The starting design is a 64-residue minibinder that sits against a bacterial HIT family hydrolase, its target.

Target: MKRLWAPWRMAYVASAGSAPGCIFCNALAAGDDRKSLVLLRSAHSFLILNASPYTPGHLMSAVNRHVGTVAETTSEELADVMRLVAVATSTLAAEYRADGFNIGINQGRVAGAGIEDHLHVHVVPRWHGDSNFMPVLGQVRVLPEALEVTYDRLRSRRGG

Starting design: SKYAYLSEEDLNLFVRRIKEFEKSKPPGLKMAMLTFDKDGNPVFYIEDKDENAFRYEGDKLEKL

The two are predicted to dock like this:
């Protein structure tokens, strides 16, 4: 794994006392998009801001239905997921002047706890000077901006 | 901005390559990534369930 590194592989630390179930399903059902960090809802997918402190502007496009692999999605669902990826990259480019993106998925029960059984696509912005290296686990990335501010900036850039 | 280069075609190709890899050879897909090199060209990475890593060179999959 030394040659290929993706930030979404970082250990997800489940909060003690977190509500049971899927974080994506819970976010869709909660009815409070700001609290759940849901930026945009679509017919088959939604954008959600990652609450991780490690990456500014790390978004995820998730299918609405609770399925864990690309093979389980319909063509319509996957197209909608990827359309929201494009929306996310356009929004992040405008707001954060990111120079590029790492866009990726993980799937498979061996790598994840049961909470990763819900297919989602990561959108991770990059800047020149973060080097030609794949993003690596290193020192903590400092988020100089509160998640609420990030949410408001990204939401105000949505066209629709 | 360079992000205006992210095309629907790149995303569609990414999806197609994921689907093809998932069906083609065991052990199946564990991770896929679309990124961009210093010149703005798309670069596609795939990792199988045995953690073998690959990169597309044109239409060919090259093991890393």
């Amino acid at each position: 794994m030394k040659r290929l590194w993706a930030p979404w592989r970082m250990a997800y630390v489940a909060s003690a006392g977190s509500a049971p179930g899927c974080i994506f399903c819970n976010a869709l059902a909660a009815g409070d998009d700001r609290k759940s960090l849901v930026l945009l809802r679509s017919a088959h997918s939604f954008l959600i801001l990652n609450a991780s402190p490690y990456t500014p502007g790390h978004l995820m496009s998730a299918v609405n239905r609770h399925v864990g692999t690309v093979a389980e999605t319909t063509s319509e669902e996957l197209a909608d997921v990827m359309r929201l990826v494009a929306v996310a990259t356009s929004t992040l480019a405008a707001e954060y002047r990111a120079d590029g993106f790492n866009i990726g998925i993980n799937q498979g029960r061996v790598a994840g706890a049961g909470i990763e059984d819900h297919l989602h696509v990561h959108v991770v912005p990059r800047w020149h000077g973060d080097s030609n290296f794949m993003p690596v686990l290193g020192q903590v990335r400092v988020l100089p901006e509160a998640l609420e501010v990030t949410y408001d900036r990204l939401r105000s850039r949505r066209g629709g | 901005s360079k992000y205006a280069y992210l095309s629907e075609e790149d995303l569609n190709l990414f999806v197609r390559r994921i689907k093809e890899f998932e069906k083609s050879k065991p052990p199946g897909l564990k991770m896929a990534m679309l990124t961009f090199d210093k010149d703005g060209n798309p670069v596609f990475y795939i990792e199988d369930k045995d953690e073998n890593a690959f990169r597309y060179e044109g239409d060919k999959l090259e093991k890393l």

The binder's first strand runs alongside a target strand, with binder K30, A32 and L34 making backbone hydrogen bonds to target Q107, I105 and I103. Binder L11, F14, V15 and I18, in the first helix, cover a nonpolar patch that includes target V70, L78, M82 and A86. Near the binder's N-terminus, L6 rests on target T89 and I103.

All structures and binding effects here are computed estimates that experiments would have to confirm. Each trial makes one or more swaps in the reference, the best design so far.

## Trial 1

Problem: Is the L29F variant expected to bind the target less well than the starting design?

Solution: No, better binding is predicted. In the loop before the binder's first strand, L29 touches only target Q107. F29 keeps that contact, adds a backbone hydrogen bond to it, and reaches target V70 and I105. Binder F14 also gains contact with target I105. The larger ring probably fills nonpolar space that leucine leaves open. This variant becomes the reference.

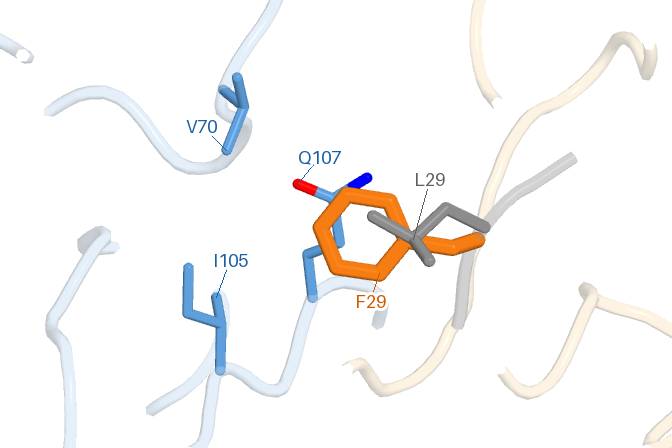
L29F beside target V70, I105 and Q107, with the old side chain gray, the new one orange and target residues blue. These views use one predicted model apiece and draw its polar contacts as dashes; the text counts only contacts that most of the models share.

## Trial 2

Problem: Is L34I predicted to bind less or more avidly than the reference?

Solution: Far less avidly, by prediction. Binder L34 both pairs its backbone with target I103 and packs against it, whereas I34 only grazes the target strand. The pose shifts, and binder F14 loses target I103 and I105. Isoleucine branches closer to the backbone, which may spoil a close fit. L34 stays.

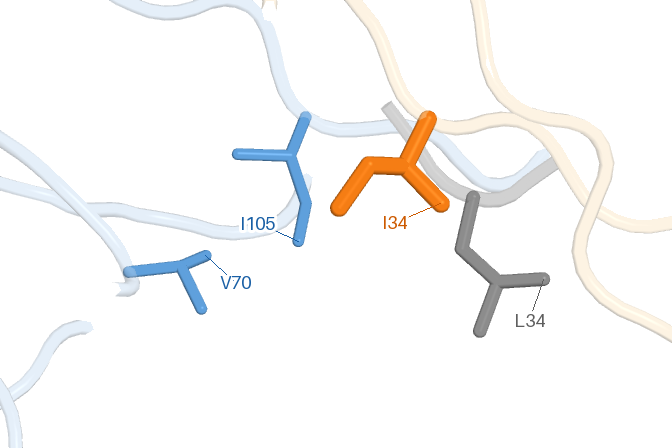
L34I with target V70 and I105, the old binder laid onto the new pose.

## Trial 3

Problem: Relative to the reference, is V15I/I18L/F29L modelled as a tighter or a looser binder?

Solution: Much looser, in the model. In the binder's helix, I15 still meets target L78 and M82, and L18 adds target I105 to its contact with V70. However, binder L29 retains only target Q107, and binder F14 loses target I103 and I105. Undoing L29F plausibly contributes, though the helix swaps may too. None is kept.

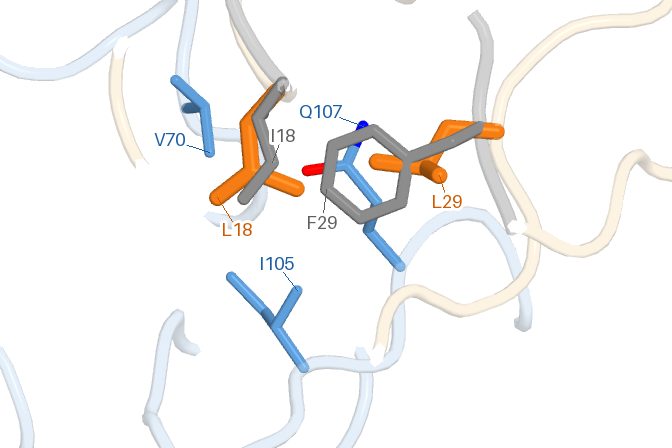
F29L and I18L near target V70, I105 and Q107.

## Trial 4

Problem: Would L6V/M33L be expected to bind less well than the reference?

Solution: No, better binding is expected. Binder V6 keeps leucine's contacts with target T89 and I103 and adds F101. On the binder's first strand, L33 holds target W8 while trading target L4 for N102. These compact nonpolar side chains may seat more snugly, but their contributions cannot be separated. Both enter the reference.

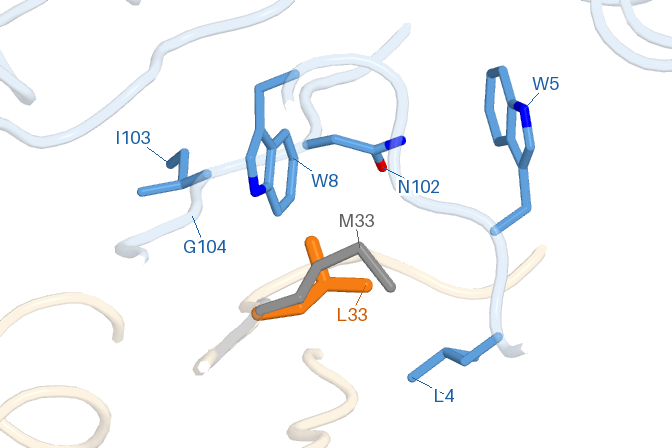
M33L among target L4, W8 and N102.

## Trial 5

Problem: Is A4L/F29Y/T35S computed to bind less or more avidly than the reference?

Solution: Far less avidly, the prediction says, with no reliable pose. In the reference, binder A4 skims the target around A98, F29 lies on target V70 and I105, and T35 hydrogen-bonds to target N102. Added bulk at 4, a hydroxyl at 29 or the lost methyl at 35 could each matter. All are dropped.

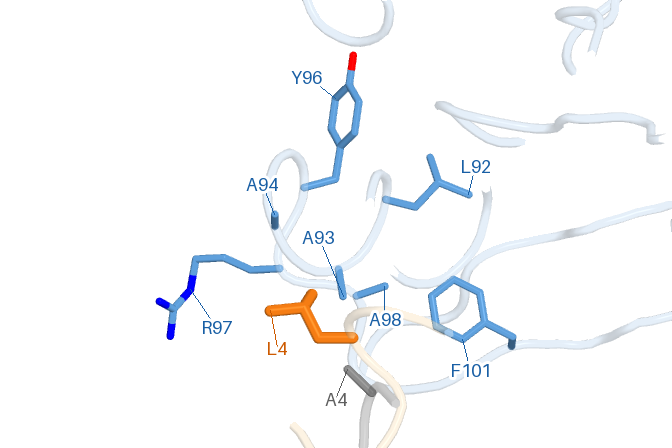
A4L near target A93, A98 and F101, the variant laid onto the earlier pose.

## Trial 6

Problem: Compared with the reference, is R16K expected to be a tighter or a looser binder?

Solution: It is predicted to be much looser, and its placement is uncertain. Binder R16, in the first helix, has no lasting contact with the target, and lysine preserves its charge. The contacts do not explain this result. R16 stays.

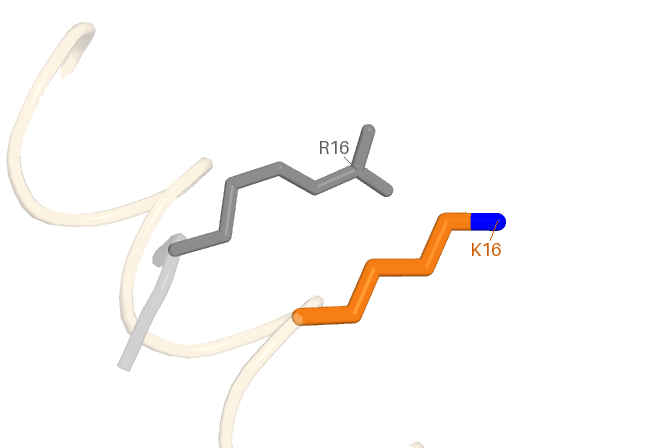
R16K, the variant laid onto the earlier pose, with no target residue close enough to draw.

## Trial 7

Problem: Is weaker binding predicted for V15R/L33R than for the reference?

Solution: Yes, far weaker binding is predicted, and no dependable pose emerges. Binder V15 normally lies against target L78 and M82, and L33 against target W8 and N102. Long, charged arginines probably suit these close-packed sites poorly, though either could be responsible. Neither is kept.

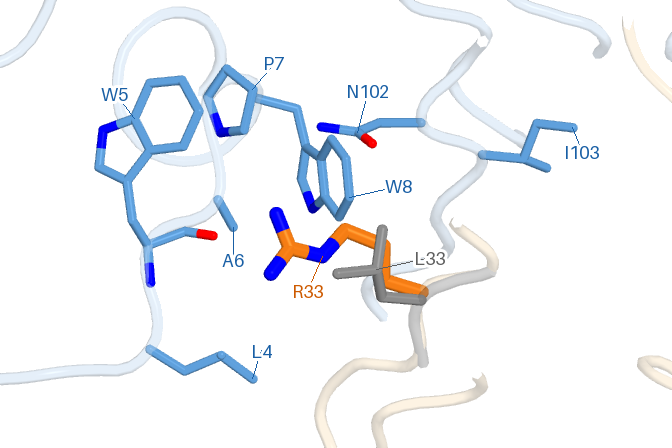
L33R near target W8 and N102, the variant laid onto the earlier pose.

## Trial 8

Problem: Should L11M/F29R/A32G be expected to bind less or more avidly than the reference?

Solution: Far less avidly, according to a prediction that cannot settle on a pose. Binder L11 ordinarily contacts target V85 and A86, F29 covers target V70 and I105, and A32 pairs with target I105. Charge on the nonpolar patch or a flexible glycine in the strand could hurt, and the methionine's part is unknown. The reference stands.

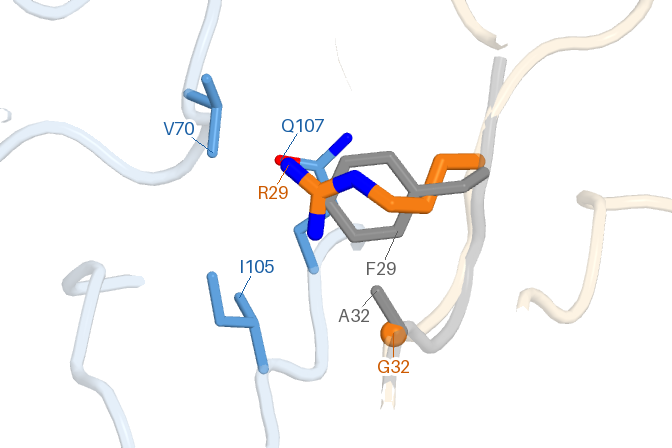
F29R and A32G near target V70, I105 and Q107, the variant laid onto the earlier pose.

## Trial 9

Problem: Relative to the reference, is K30M modelled as a tighter or a looser binder?

Solution: Neither; predicted affinity about matches the reference. Binder M30 keeps the backbone hydrogen bond to target Q107 and adds packing on target V110, without evident benefit. This position probably contributes mainly through its backbone. K30 stays.

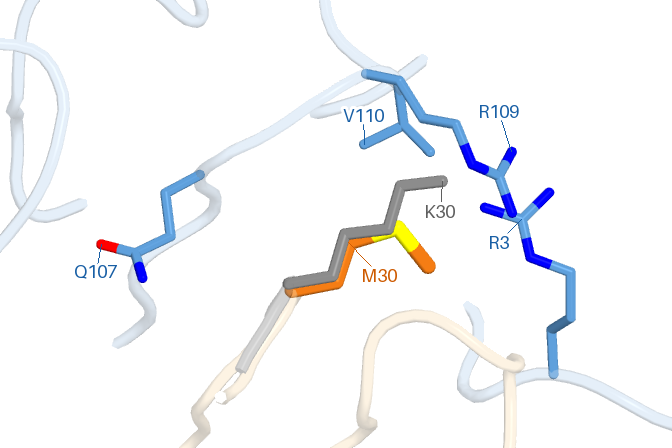
K30M beside target Q107 and V110.

## Trial 10

Problem: Would A32L be predicted to bind less well than the reference?

Solution: Yes, much weaker binding is expected, with no trustworthy pose. Binder A32 makes a backbone hydrogen bond with target I105 in the middle of the paired strands. There may be too little room for leucine where the chains lie so close. A32 stays.

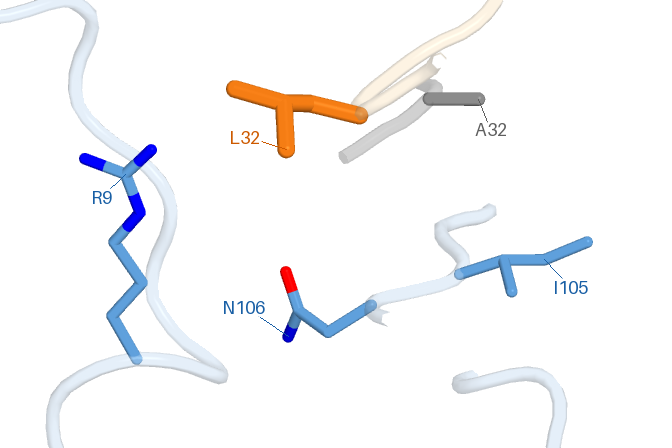
A32L near target R9, I105 and N106, the variant laid onto the earlier pose.

## Trial 11

Problem: Is F29M/A32S/L33G predicted to bind less or more avidly than the reference?

Solution: Far less avidly, as modelled. Binder M29 has no stable target contact, G33 loses leucine's packing, and S32 pairs with target Q107 instead of I105, suggesting a slipped strand. In the shifted pose the binder's helix gains contacts, but binder V6 leaves target T89 and F101. No single swap can be blamed, and none is kept.

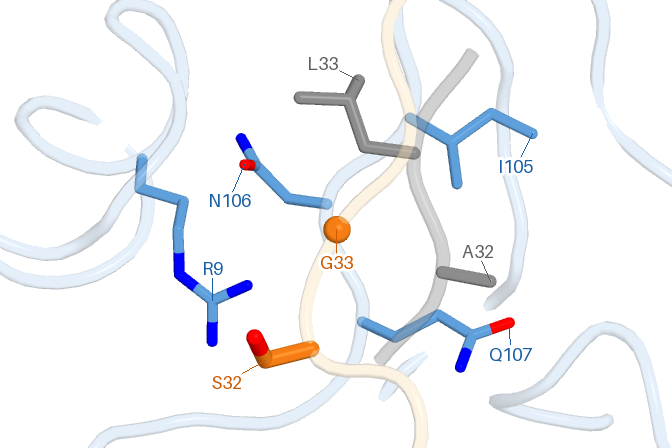
A32S and L33G near target I105, N106 and Q107, the old binder laid onto the new pose.

## Trial 12

Problem: Against the reference, is F14V/E22A/L33T computed to be a tighter or a looser binder?

Solution: Much looser by prediction, without a credible pose. In the reference, binder F14 spans target M82, I103 and I105, E22 brushes target Q107, and L33 meets target W8 and N102. Every swap shortens a side chain, so lost packing is a plausible shared cause. All are dropped.

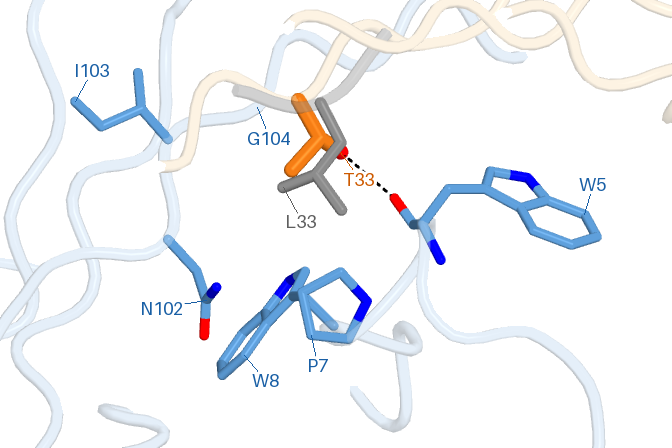
L33T near target W8, N102 and I103.

## Trial 13

Problem: Would F36H be expected to bind less well than the reference?

Solution: No, comparable binding is predicted. At position 36 of the binder's first strand, both rings only graze target F101, which probably explains why a more polar one matters little. F36 stays.

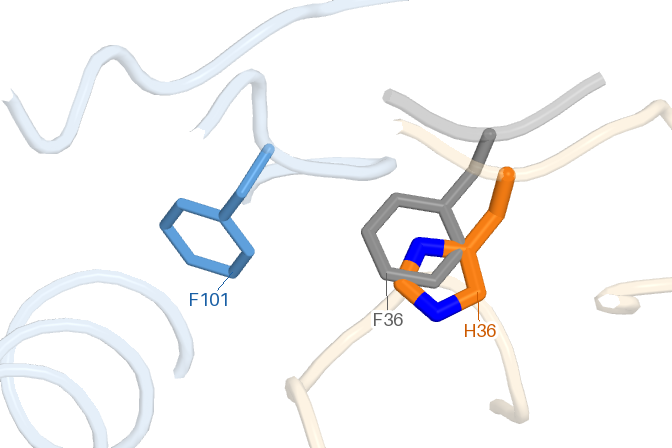
F36H beside target F101.

## Trial 14

Problem: Is L34I/E47F expected to bind less or more avidly than the reference?

Solution: Far less avidly, by the computation. The pose shifts, and binder I34 pairs with the backbone of target R141 and L143 instead of I103. Binder F47, on the second strand, cannot make glutamate's salt bridge to target R9. Since L34I alone is also heavily penalized, the cost of E47F is unclear. Neither is kept.

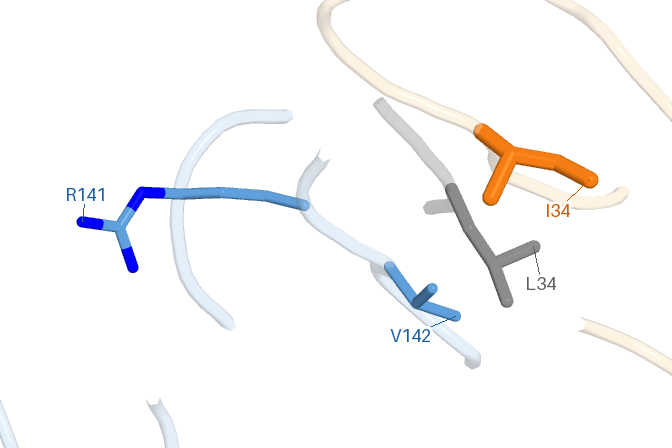
L34I near target R141 and V142, the old binder laid onto the new pose.

## Trial 15

Problem: Relative to the reference, is V6S modelled as a tighter or a looser binder?

Solution: Much looser, in the prediction. Binder V6 nestles against target T89, F101 and I103, but the small, polar serine holds none of them. The pose moves, and binder F14 and F29 also lose contacts. A nonpolar side chain here appears to anchor the wider interface. V6 stays.

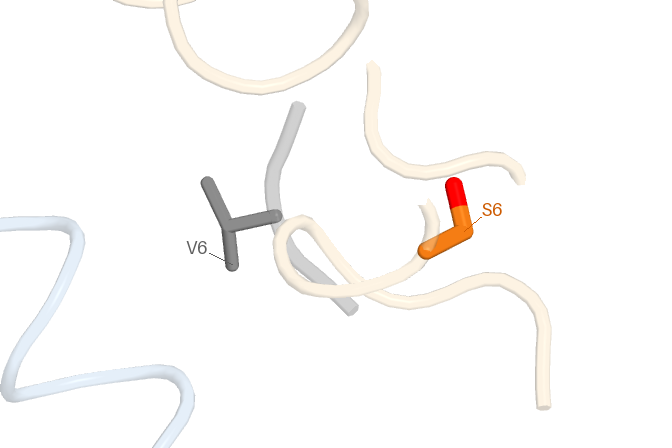
V6S, the old binder laid onto the new pose, with no target residue close enough to draw.

## Trial 16

Problem: Would K19L/K25H/P42A be predicted to bind less well than the reference?

Solution: No, better binding is expected. In the binder's helix, K19 barely reaches target S75 and L78, while L19 packs against target V70 and L78. Binder E22 gains target V70 as I18 loses it, and binder F14 loses target I103. Binder positions 25 and 42 have no persistent target contact before or after. Leucine's fit to the nonpolar patch is the likeliest explanation, but it is not tested alone. All three enter the reference.

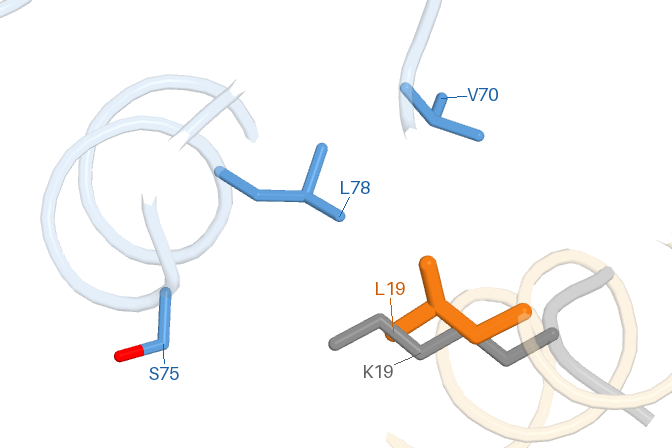
K19L beside target V70, S75 and L78.

## Trial 17

Problem: Is R16K/E47Q computed to bind less or more avidly than the reference?

Solution: About equally avidly, by prediction. Neither binder position touches the target consistently, before or after; E47's earlier salt bridge is already absent from this reference. The heavy penalty for R16K in trial 6 does not recur, so it may depend on the surrounding sequence or reflect uncertainty in the prediction. Neither swap is kept.

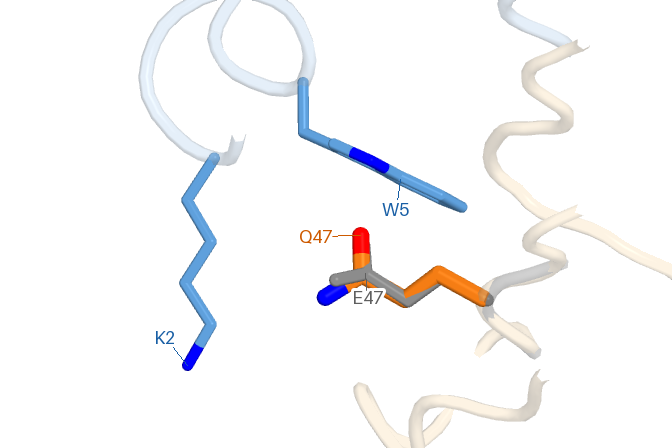
E47Q near target K2 and W5.

## Trial 18

Problem: Compared with the reference, is A53E predicted to be a tighter or a looser binder?

Solution: Neither; computed affinity is about the same. Position 53, on the binder's third strand, makes no sustained target contact with either side chain, so the added charge probably has little to act on. A53 stays.

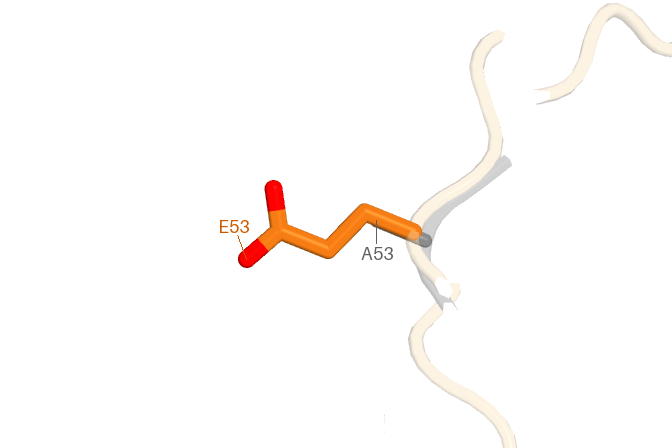
A53E, with no target residue close enough to draw.

## The final design

The best design is the trial 16 variant, which carries L6V/K19L/K25H/L29F/M33L/P42A relative to the start. It is predicted to bind far better than the starting design, with a confidently modelled interface.

Final design: SKYAYVSEEDLNLFVRRILEFEKSHPPGFKMALLTFDKDGNAVFYIEDKDENAFRYEGDKLEKL

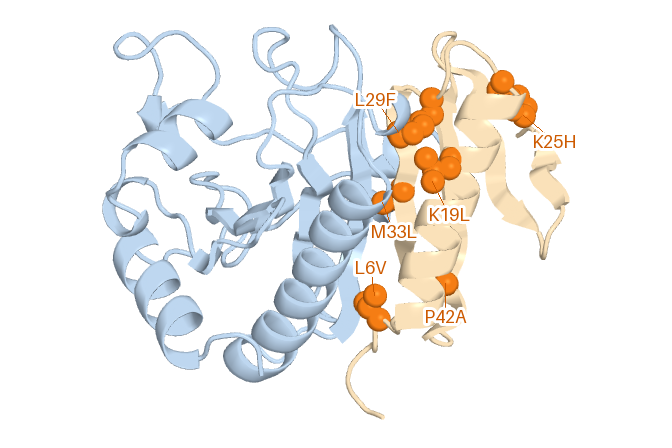
The final complex, with the target pale blue, the binder pale orange and side chains that differ from the start as orange spheres.

The predictions favor a binder strand paired through the backbones of positions 30, 32 and 34 with target Q107, I105 and I103. Along it they prefer a small alanine at 32 and leucine at 34, while 30 accepts lysine or methionine. Binder L33 and T35 meet target N102.

They also favor nonpolar cover beside that strand: binder V6 on target T89, F101 and I103; binder L11, F14, V15 and L19 across target V70, L78, M82, V85, A86 and I105; and binder F29 on target V70 and I105. Binder E22 and K49 add hydrogen bonds to target Q107.

The clearest things to avoid, by these predictions, are serine at binder position 6, leucine's bulk at 32 and isoleucine at 34. Arginine at the packing positions and glycine in the pairing strand also look unfavorable, although those swaps appear only in combinations.